Mutating a nanobody against a Mesorhizobium DUF982 protein

The starting design, a 119-residue nanobody, sat with all three CDR loops against a helical surface of its target, a DUF982 domain-containing protein from an unclassified Mesorhizobium. Every structure and binding outcome described here was computed, and none was measured.

Target sequence: MQDVLFSHPVVLDLQPTGHRKVESAWQAIEAMQDAWPDHPGSGQAYRRALRTCRDALDGWQSGNSCRRAFVKAARAARIIAPGA

Starting design: QVKLQESGGGLVQPGESLTLSCAVSVRLSSLFAVGWYRQAPGKQREMVASIFALVLTEYLDSVKGRFTVSRDNTKNTVKLQMNSLKPEDTAIYYCNAEKRRGRDIDDYWGQGTQVTVSS

Modelled complex:
């Protein structure tokens, strides 16, 4: 599996650790495993982002589709950094 | 190094249930996937059930609705609940883990546990 880079980073605001820059499908999956808040409203967007990022690593989705799905999940989890 | 140890195999009658358990030597959150494969005599090893990123489950078509994979992050264990067992489910069941190493994903395997469903 080869990593898939985003066209531009997504910056997460993770309390208490601060900002985390996510630049690829691998980094997105790692952030979703390690750093995601357990938020009741984020389940569907979270699952779609994981699926889309995995599909991008498998060559079935673009990095742009993965990035868009990841941003939606981060917004649903209320961890997207302003101005990112 | 990830170490995996299966338990819970045995001999059962058709229609009965078994629960397999896999003890994992690392935090499950450090793994991209964990799950179960099986190999019957004279056949290739096949994926039975897998959890990707602790959330996305996938199943072999022939076990959907009968088998359930789950995990316990606190105990670092992965379980396979096998209901409505059939003779066709007879196999050695292996626990598997996938872990990222740079740009590669490494596979780790347990020693296997025998499940036998009498005909």

Numbering runs sequentially along each chain and follows no antibody scheme. In CDR1, Ser29 and Leu31 made backbone hydrogen bonds to target Gln33, and Phe32 lay against target Trp26 and Glu30. In CDR2, Phe52, Ala53, Val55 and Leu56 covered a patch formed by target Ile29, Gln33, Tyr46, Arg47, Leu50, Arg51 and Arg54, while binder Glu58 formed salt bridges with the last two. From CDR3, Arg100 and Ile105 both reached target Trp26. Each candidate was made from the best design so far, called the parent.

The first candidate changed Arg100 to Pro, and the predicted change in binding was a decrease. Arginine had rested on target Trp26 and paired its charge with target Glu30. Proline has neither the reach nor the charge for that, and the variant could not be placed reliably on the target. The starting design remained the parent.

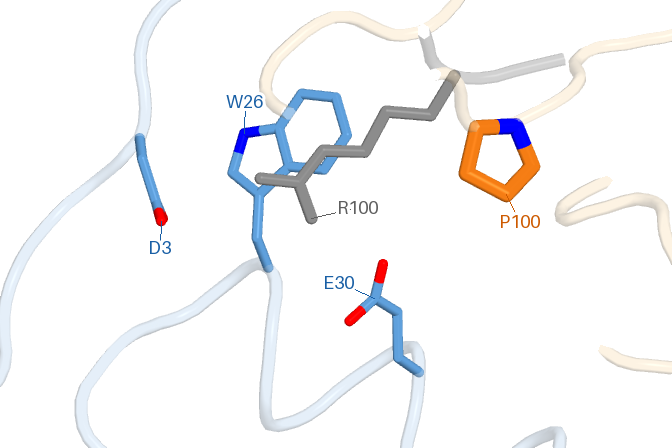
Arg100 to Pro, with the old side chain in gray, the new one in orange, and target Asp3, Trp26 and Glu30 in blue. Throughout, dashed lines are the polar contacts of just the one model drawn; only those that persist from model to model count as bonds in the text.

For the Phe32 to Asp variant, binding was predicted to deteriorate. No dependable pose emerged, but the mutation removed an aromatic ring from beside target Trp26 and put a negative charge near target Glu30, which probably repelled it. It was not kept.

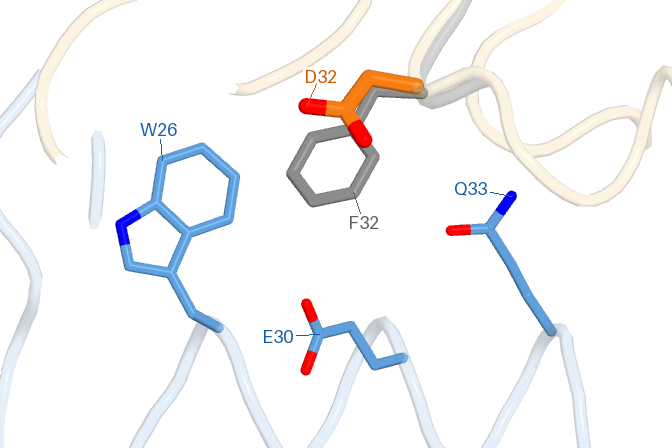
Phe32 to Asp, laid onto the parent's pose, with target Trp26, Glu30 and Gln33.

The Leu56 to Glu variant's computed affinity decreased. Leucine had nestled against target Leu50 and Arg51. An acid might seem a natural partner for the arginine, but the binding mode became uncertain, suggesting that nonpolar contact mattered more here. Leu56 stayed.

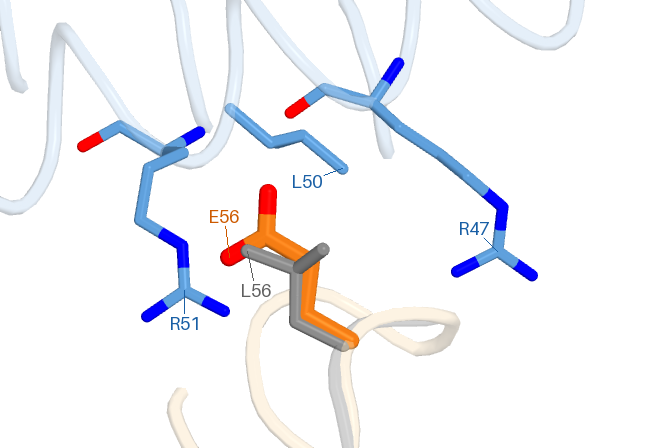
Leu56 to Glu, superposed on the parent's pose, with target Arg47, Leu50 and Arg51.

In the Phe32 to Leu variant, the binder's modelled hold on the target was stronger. Leucine kept the contact with target Trp26 and gave up that with Glu30. Binder Arg100 gained a hydrogen bond to target Gln33 and a salt bridge to Asp34, and binder Arg103 met target Asp3, although binder Val55 left target Tyr46. The smaller hydrophobic side chain may have given CDR3 room to settle. This became the parent.

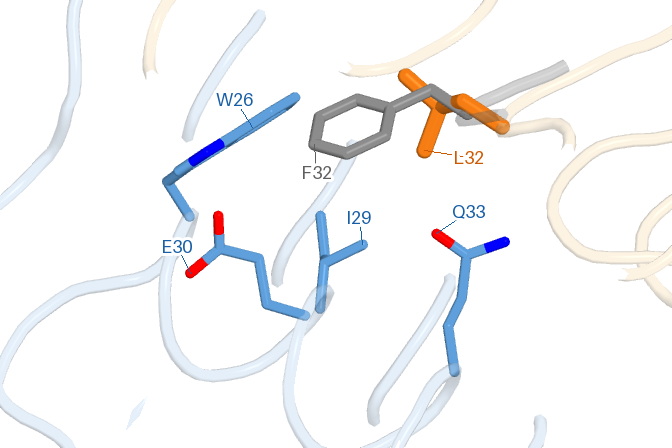
Phe32 to Leu among target Trp26, Ile29, Glu30 and Gln33.

Introducing Ala53 to Val raised the predicted affinity. In the parent, alanine touched only target Leu50. Valine reached target Gln33 as well, and the backbone hydrogen bond from binder Ser29 to that glutamine, absent in the parent, returned. Binder Arg103 lost target Asp3. The added methyl groups plausibly filled a small gap, and Val53 was carried forward.

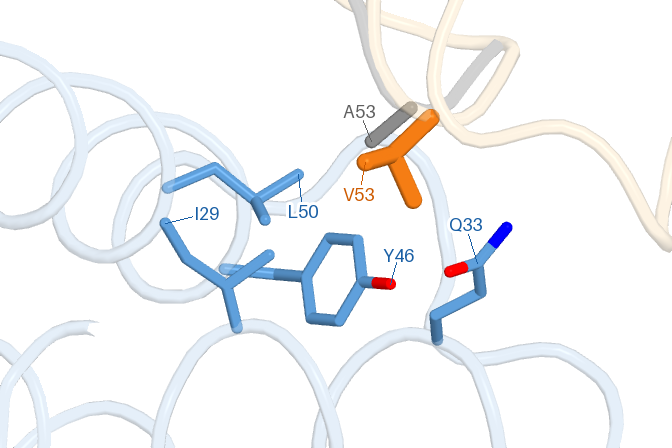
Ala53 to Val beside target Ile29, Gln33, Tyr46 and Leu50.

The bottom line on Ile105 to Pro was much poorer predicted binding. Isoleucine had leaned on target Trp26, and the variant had no well-defined position on the target. Losing that contact, or constraining the backbone, may have been more than this version of CDR3 could absorb. The parent stood.

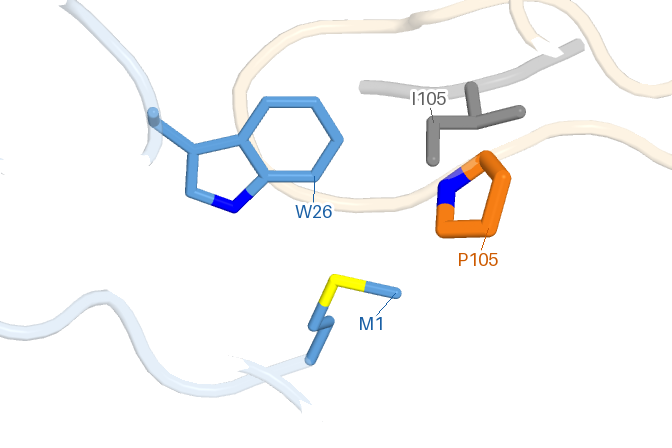
Ile105 to Pro with target Met1 and Trp26.

For Gly102 to Tyr, the computed change in binding was a decrease. Glycine had only grazed target Trp26 and Glu30, and tyrosine found no lasting partner. In CDR2, Val55 regained target Tyr46 while Phe52 lost target Ile29. The ring apparently added bulk without adding interface, and the candidate was dropped.

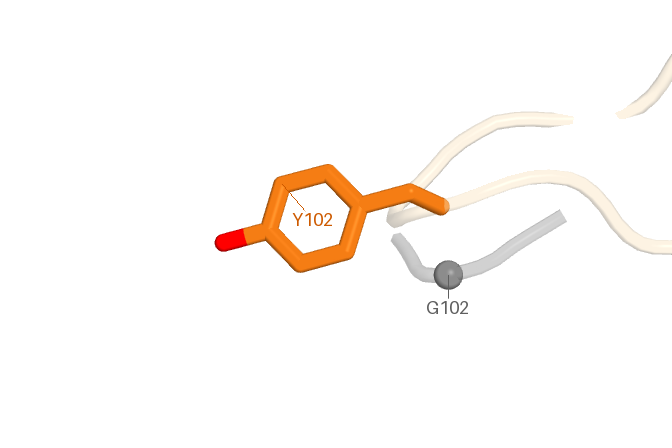
Gly102 to Tyr, with no target residue near enough to be drawn.

For the candidate combining Glu58 to Asp, Arg103 to Leu and Ile105 to Pro, binding was expected to worsen. Asp58 bridged to target Arg51 and Arg54, where the parent's glutamate reached only Arg54. Leu103 lay on target Asp3 and Trp26, where arginine had had no steady contact, and binder Val55 gained target Arg47 and Leu50. However, position 105 let go of target Trp26, and binder Arg100, though now touching target Met1, lost its packing and salt bridge with Glu30 and its hydrogen bond to Gln33. Those losses seem to have outweighed the gains, and the parent was retained.

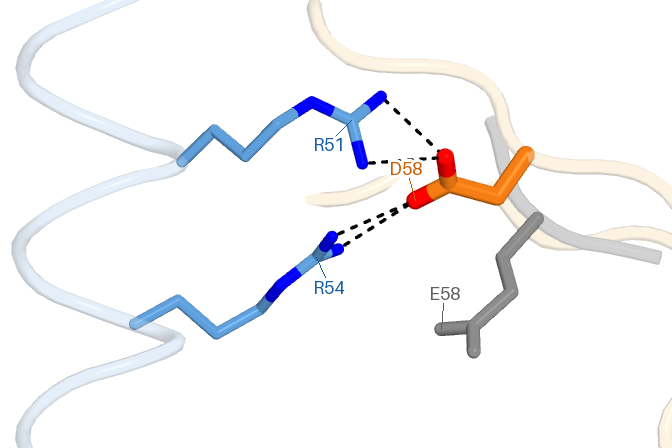
Glu58 to Asp with target Arg51 and Arg54.

The Leu56 to Ile variant's predicted affinity fell sharply. Leucine had fitted among target Arg47, Leu50 and Arg51, whereas its isomer gave no trustworthy pose. The two are similarly hydrophobic, so shape was the likely problem, since isoleucine branches right next to the backbone. Leucine was kept.

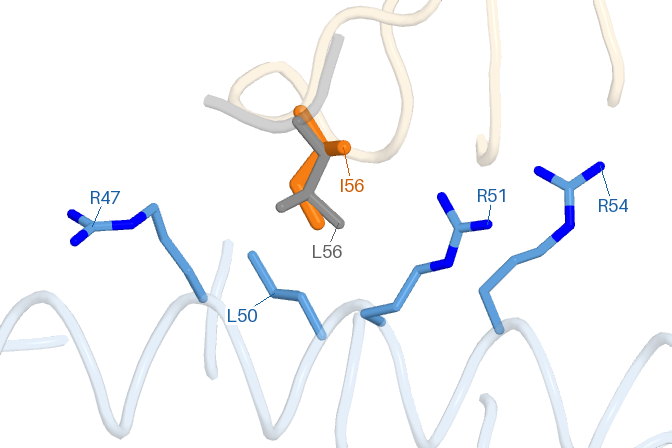
Leu56 to Ile among target Arg47, Leu50, Arg51 and Arg54.

In the Leu32 to Ser variant, the modelled hold on the target was far weaker. Leucine had rested against target Trp26, and with serine the complex could not be placed with confidence. A small polar side chain probably could not supply the same packing, and the mutation was discarded.

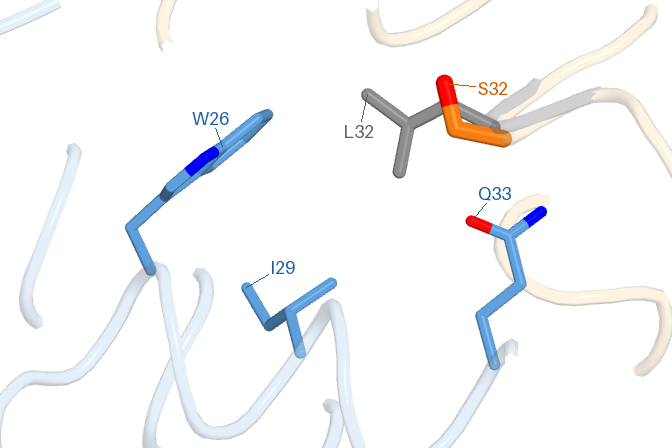
Leu32 to Ser, laid onto the parent's pose, with target Trp26, Ile29 and Gln33.

Introducing Leu32 to Ile greatly lowered the computed affinity. Again a parent with leucine against target Trp26 gave way to a variant with no settled binding mode. Together with the phenylalanine, aspartate and serine results, this suggested a need for both nonpolar character and a particular shape. Leu32 remained.

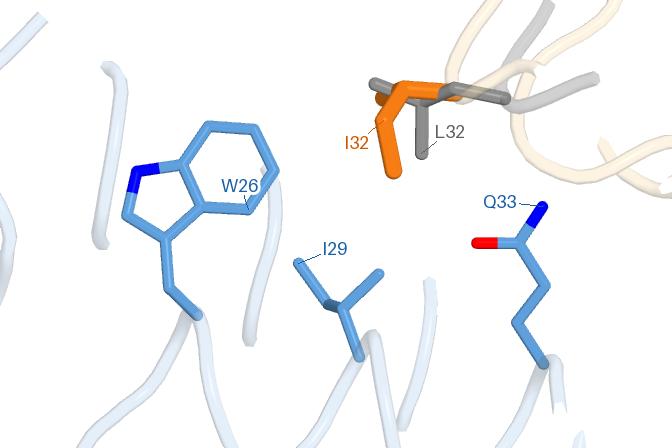
Leu32 to Ile beside target Trp26, Ile29 and Gln33.

The net result of Glu58 to Asp, Gly102 to Tyr and Arg103 to Leu was improved predicted binding. Asp58 added a salt bridge with target Arg51 to the existing one with Arg54, and Leu103 brought a previously unengaged position onto target Asp3 and Trp26. Tyr102 made no steady contact, and binder Leu32 slipped off target Trp26. Unlike the earlier triple mutant, this one retained Ile105 and lost none of the contacts of binder Arg100, which may explain the difference. No single mutation could be credited, and all three passed into the new parent.

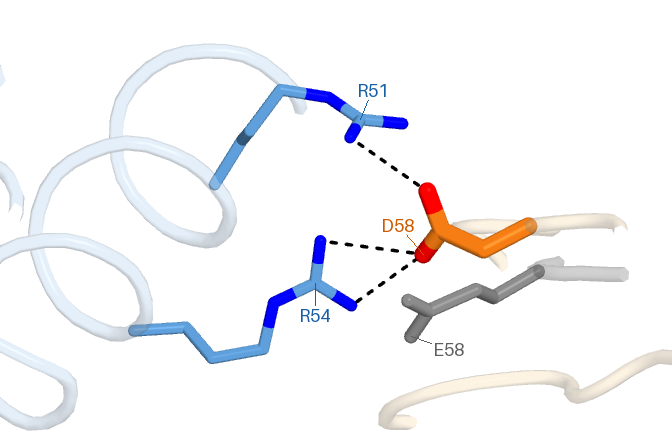
Glu58 to Asp shown against target Arg51 and Arg54.

For Ile105 to Pro on this parent, the predicted change in binding was a large decrease. Isoleucine had touched target Met1 and Trp26, and proline held neither. Binder Leu32 and Tyr102 moved onto target Trp26, but binder Arg100 again lost target Glu30 and its hydrogen bond to Gln33. The effect of the proline seemed to spread along the loop, and it was not adopted.

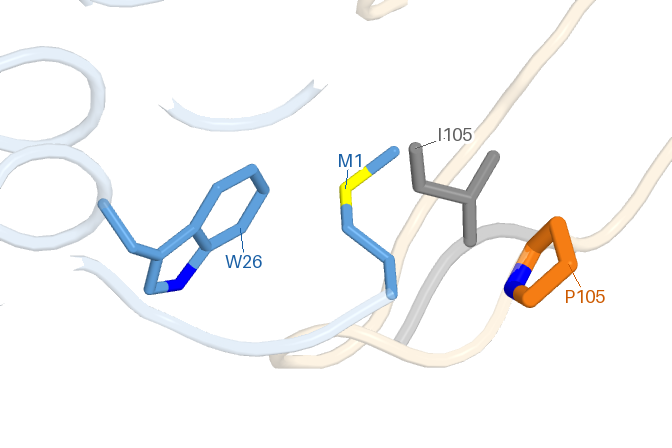
Ile105 to Pro near target Met1 and Trp26.

For the Glu98 to Gln variant, binding was predicted to improve. Neither side chain at this CDR3 position made steady contact with the target, and the only change elsewhere was that binder Asp58 lost its salt bridge to target Arg51. The contacts did not explain the gain. Gln98 was carried forward.

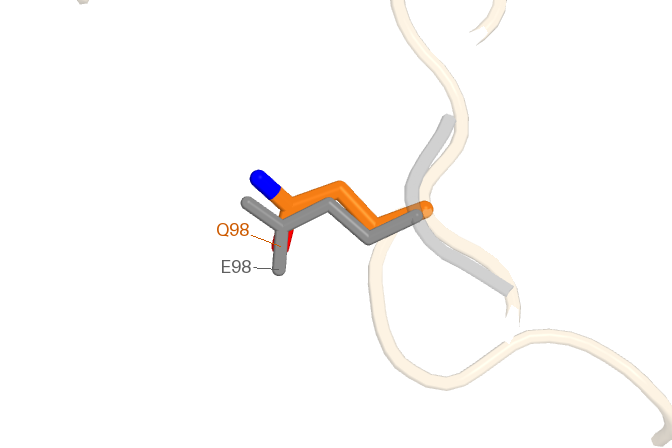
Glu98 to Gln, with no target residue close enough to show.

With Leu32 to His, Asp58 to Phe and Leu103 to Phe together, computed affinity decreased steeply. In the parent, Leu32 brushed target Ile29 and Gln33, Asp58 paired with target Arg54, and Leu103 lay on target Asp3 and Trp26. The variant gave no reliable pose. Removing the acid or crowding the interface with rings could each have contributed, but the effects could not be separated. None was kept.

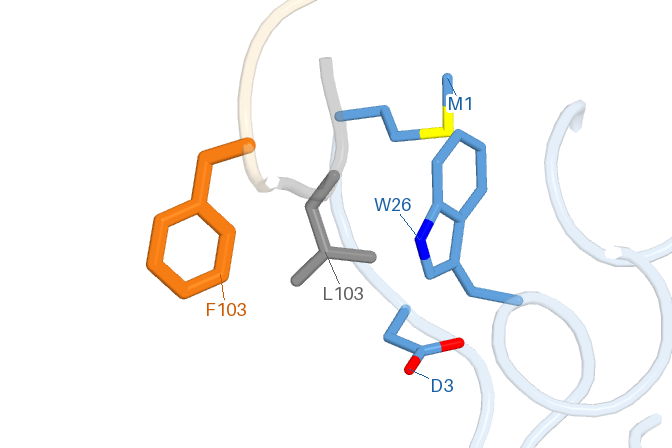
Leu103 to Phe, superposed on the parent's pose, with target Met1, Asp3 and Trp26.

In the candidate carrying Leu31 to Tyr, Leu56 to Phe and Arg101 to Phe, the predicted hold was much weaker. Leu31 had made its backbone hydrogen bond to target Gln33, Leu56 had sat among target Arg47, Leu50 and Arg51, and Arg101 had just skimmed target Trp26. The variant's placement was uncertain. Position 56 was a suspect, given its earlier sensitivity, but the other mutations could also have been responsible. The parent was unchanged.

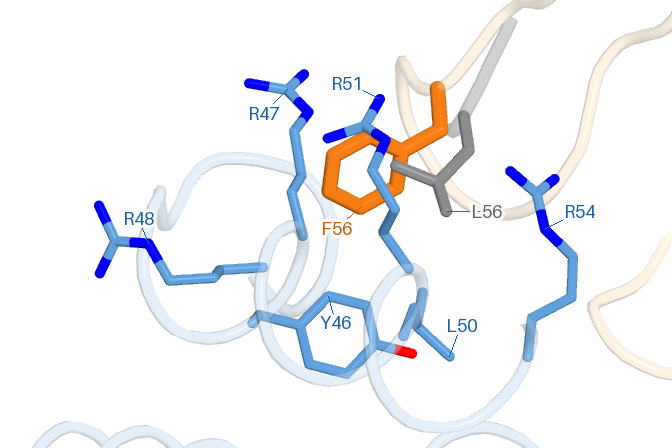
Leu56 to Phe, laid onto the parent's pose, with target Tyr46, Arg47, Arg48, Leu50, Arg51 and Arg54.

Introducing Leu54 to Gly, Asp104 to Ser and Ile105 to Pro raised the modelled affinity. Position 54 in CDR2 had no steady target contact before or after, and Ser104 gave up a glancing one with target Trp26. Pro105 kept target Met1, the only residue Ile105 touched in this parent. Meanwhile binder Tyr102 gained a hydrogen bond to target Asp3 and settled against Trp26. Proline may have been tolerated because position 105 no longer had a tryptophan contact to lose, or because the neighbouring serine let the loop adjust, though neither idea was tested alone. All three mutations were kept.

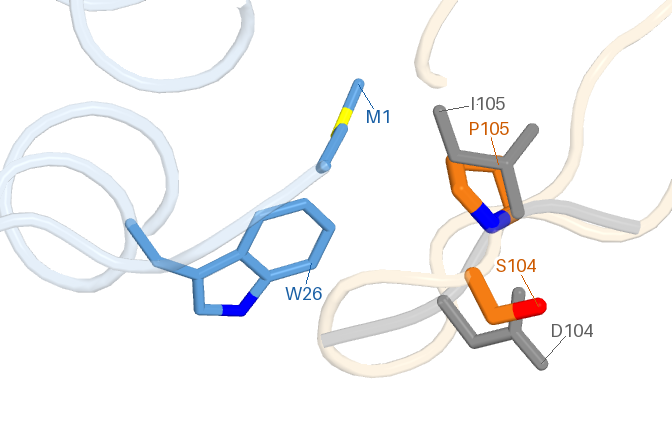
Ile105 to Pro and Asp104 to Ser with target Met1 and Trp26.

The upshot of Leu31 to Val was far poorer predicted binding. The backbone hydrogen bond to target Gln33 survived, and binder Leu32 regained target Trp26. Binder Arg100 picked up a salt bridge with target Glu30, which this parent lacked, but lost its hydrogen bond to Gln33. Valine may have shifted CDR1, although these contacts hardly accounted for so large a drop. The mutation was rejected.

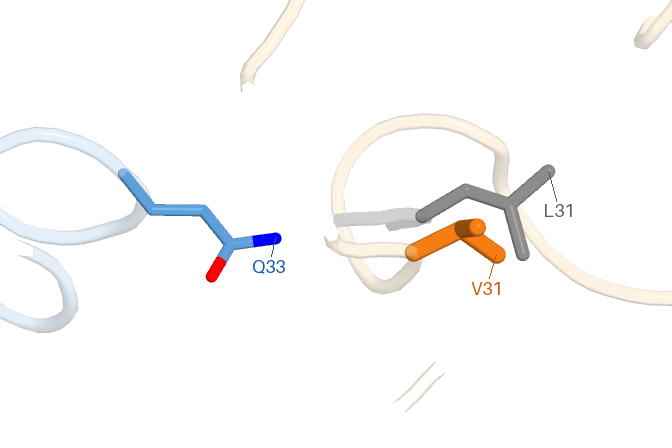
Leu31 to Val with target Gln33.

The best design overall was therefore the one that introduced Gly54, Ser104 and Pro105, on top of Leu32, Val53, Asp58, Gln98, Tyr102 and Leu103. Its predicted binding was far better than that of the starting design, and its interface was modelled with confidence.

Final design: QVKLQESGGGLVQPGESLTLSCAVSVRLSSLLAVGWYRQAPGKQREMVASIFVGVLTDYLDSVKGRFTVSRDNTKNTVKLQMNSLKPEDTAIYYCNAQKRRYLSPDDYWGQGTQVTVSS

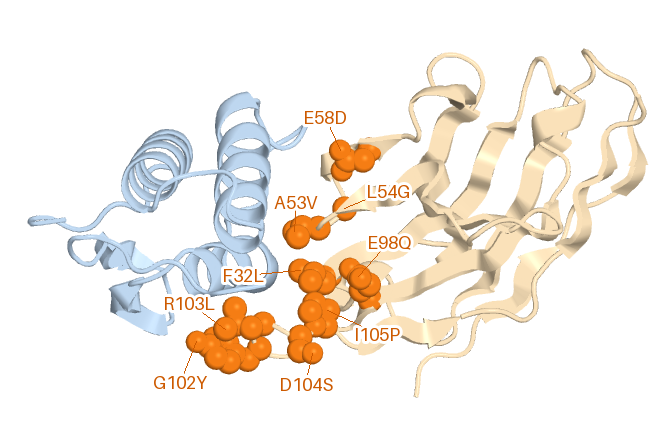
The whole final complex, with the target in pale blue, the binder in pale orange, and side chains that differ from the start as orange spheres.

Against this target, the predictions favored a nonpolar CDR2 surface, made of Phe52, Val53, Val55 and Leu56, over target Leu50 and its neighbours, with an acid at binder position 58 facing target Arg54. They favored hydrogen bonds to target Gln33 from the binder's backbone at 29 and 31 and from its Arg100, whose long side chain also lay on target Trp26 and Glu30 and paired with Asp34. In CDR3, Tyr102, Leu103 and Pro105 covered target Trp26, Asp3 and Met1, but the tyrosine and proline helped form a better design only in combination with other mutations, and each fared worse alone.

The predictions also favored leucine at binder positions 31, 32 and 56, even though Leu32 ended with no steady target contact. The changes to avoid were beta-branched replacements for those leucines, acids at 32 or 56, serine at 32, proline at 100, and the combinations that brought several aromatic rings in at once.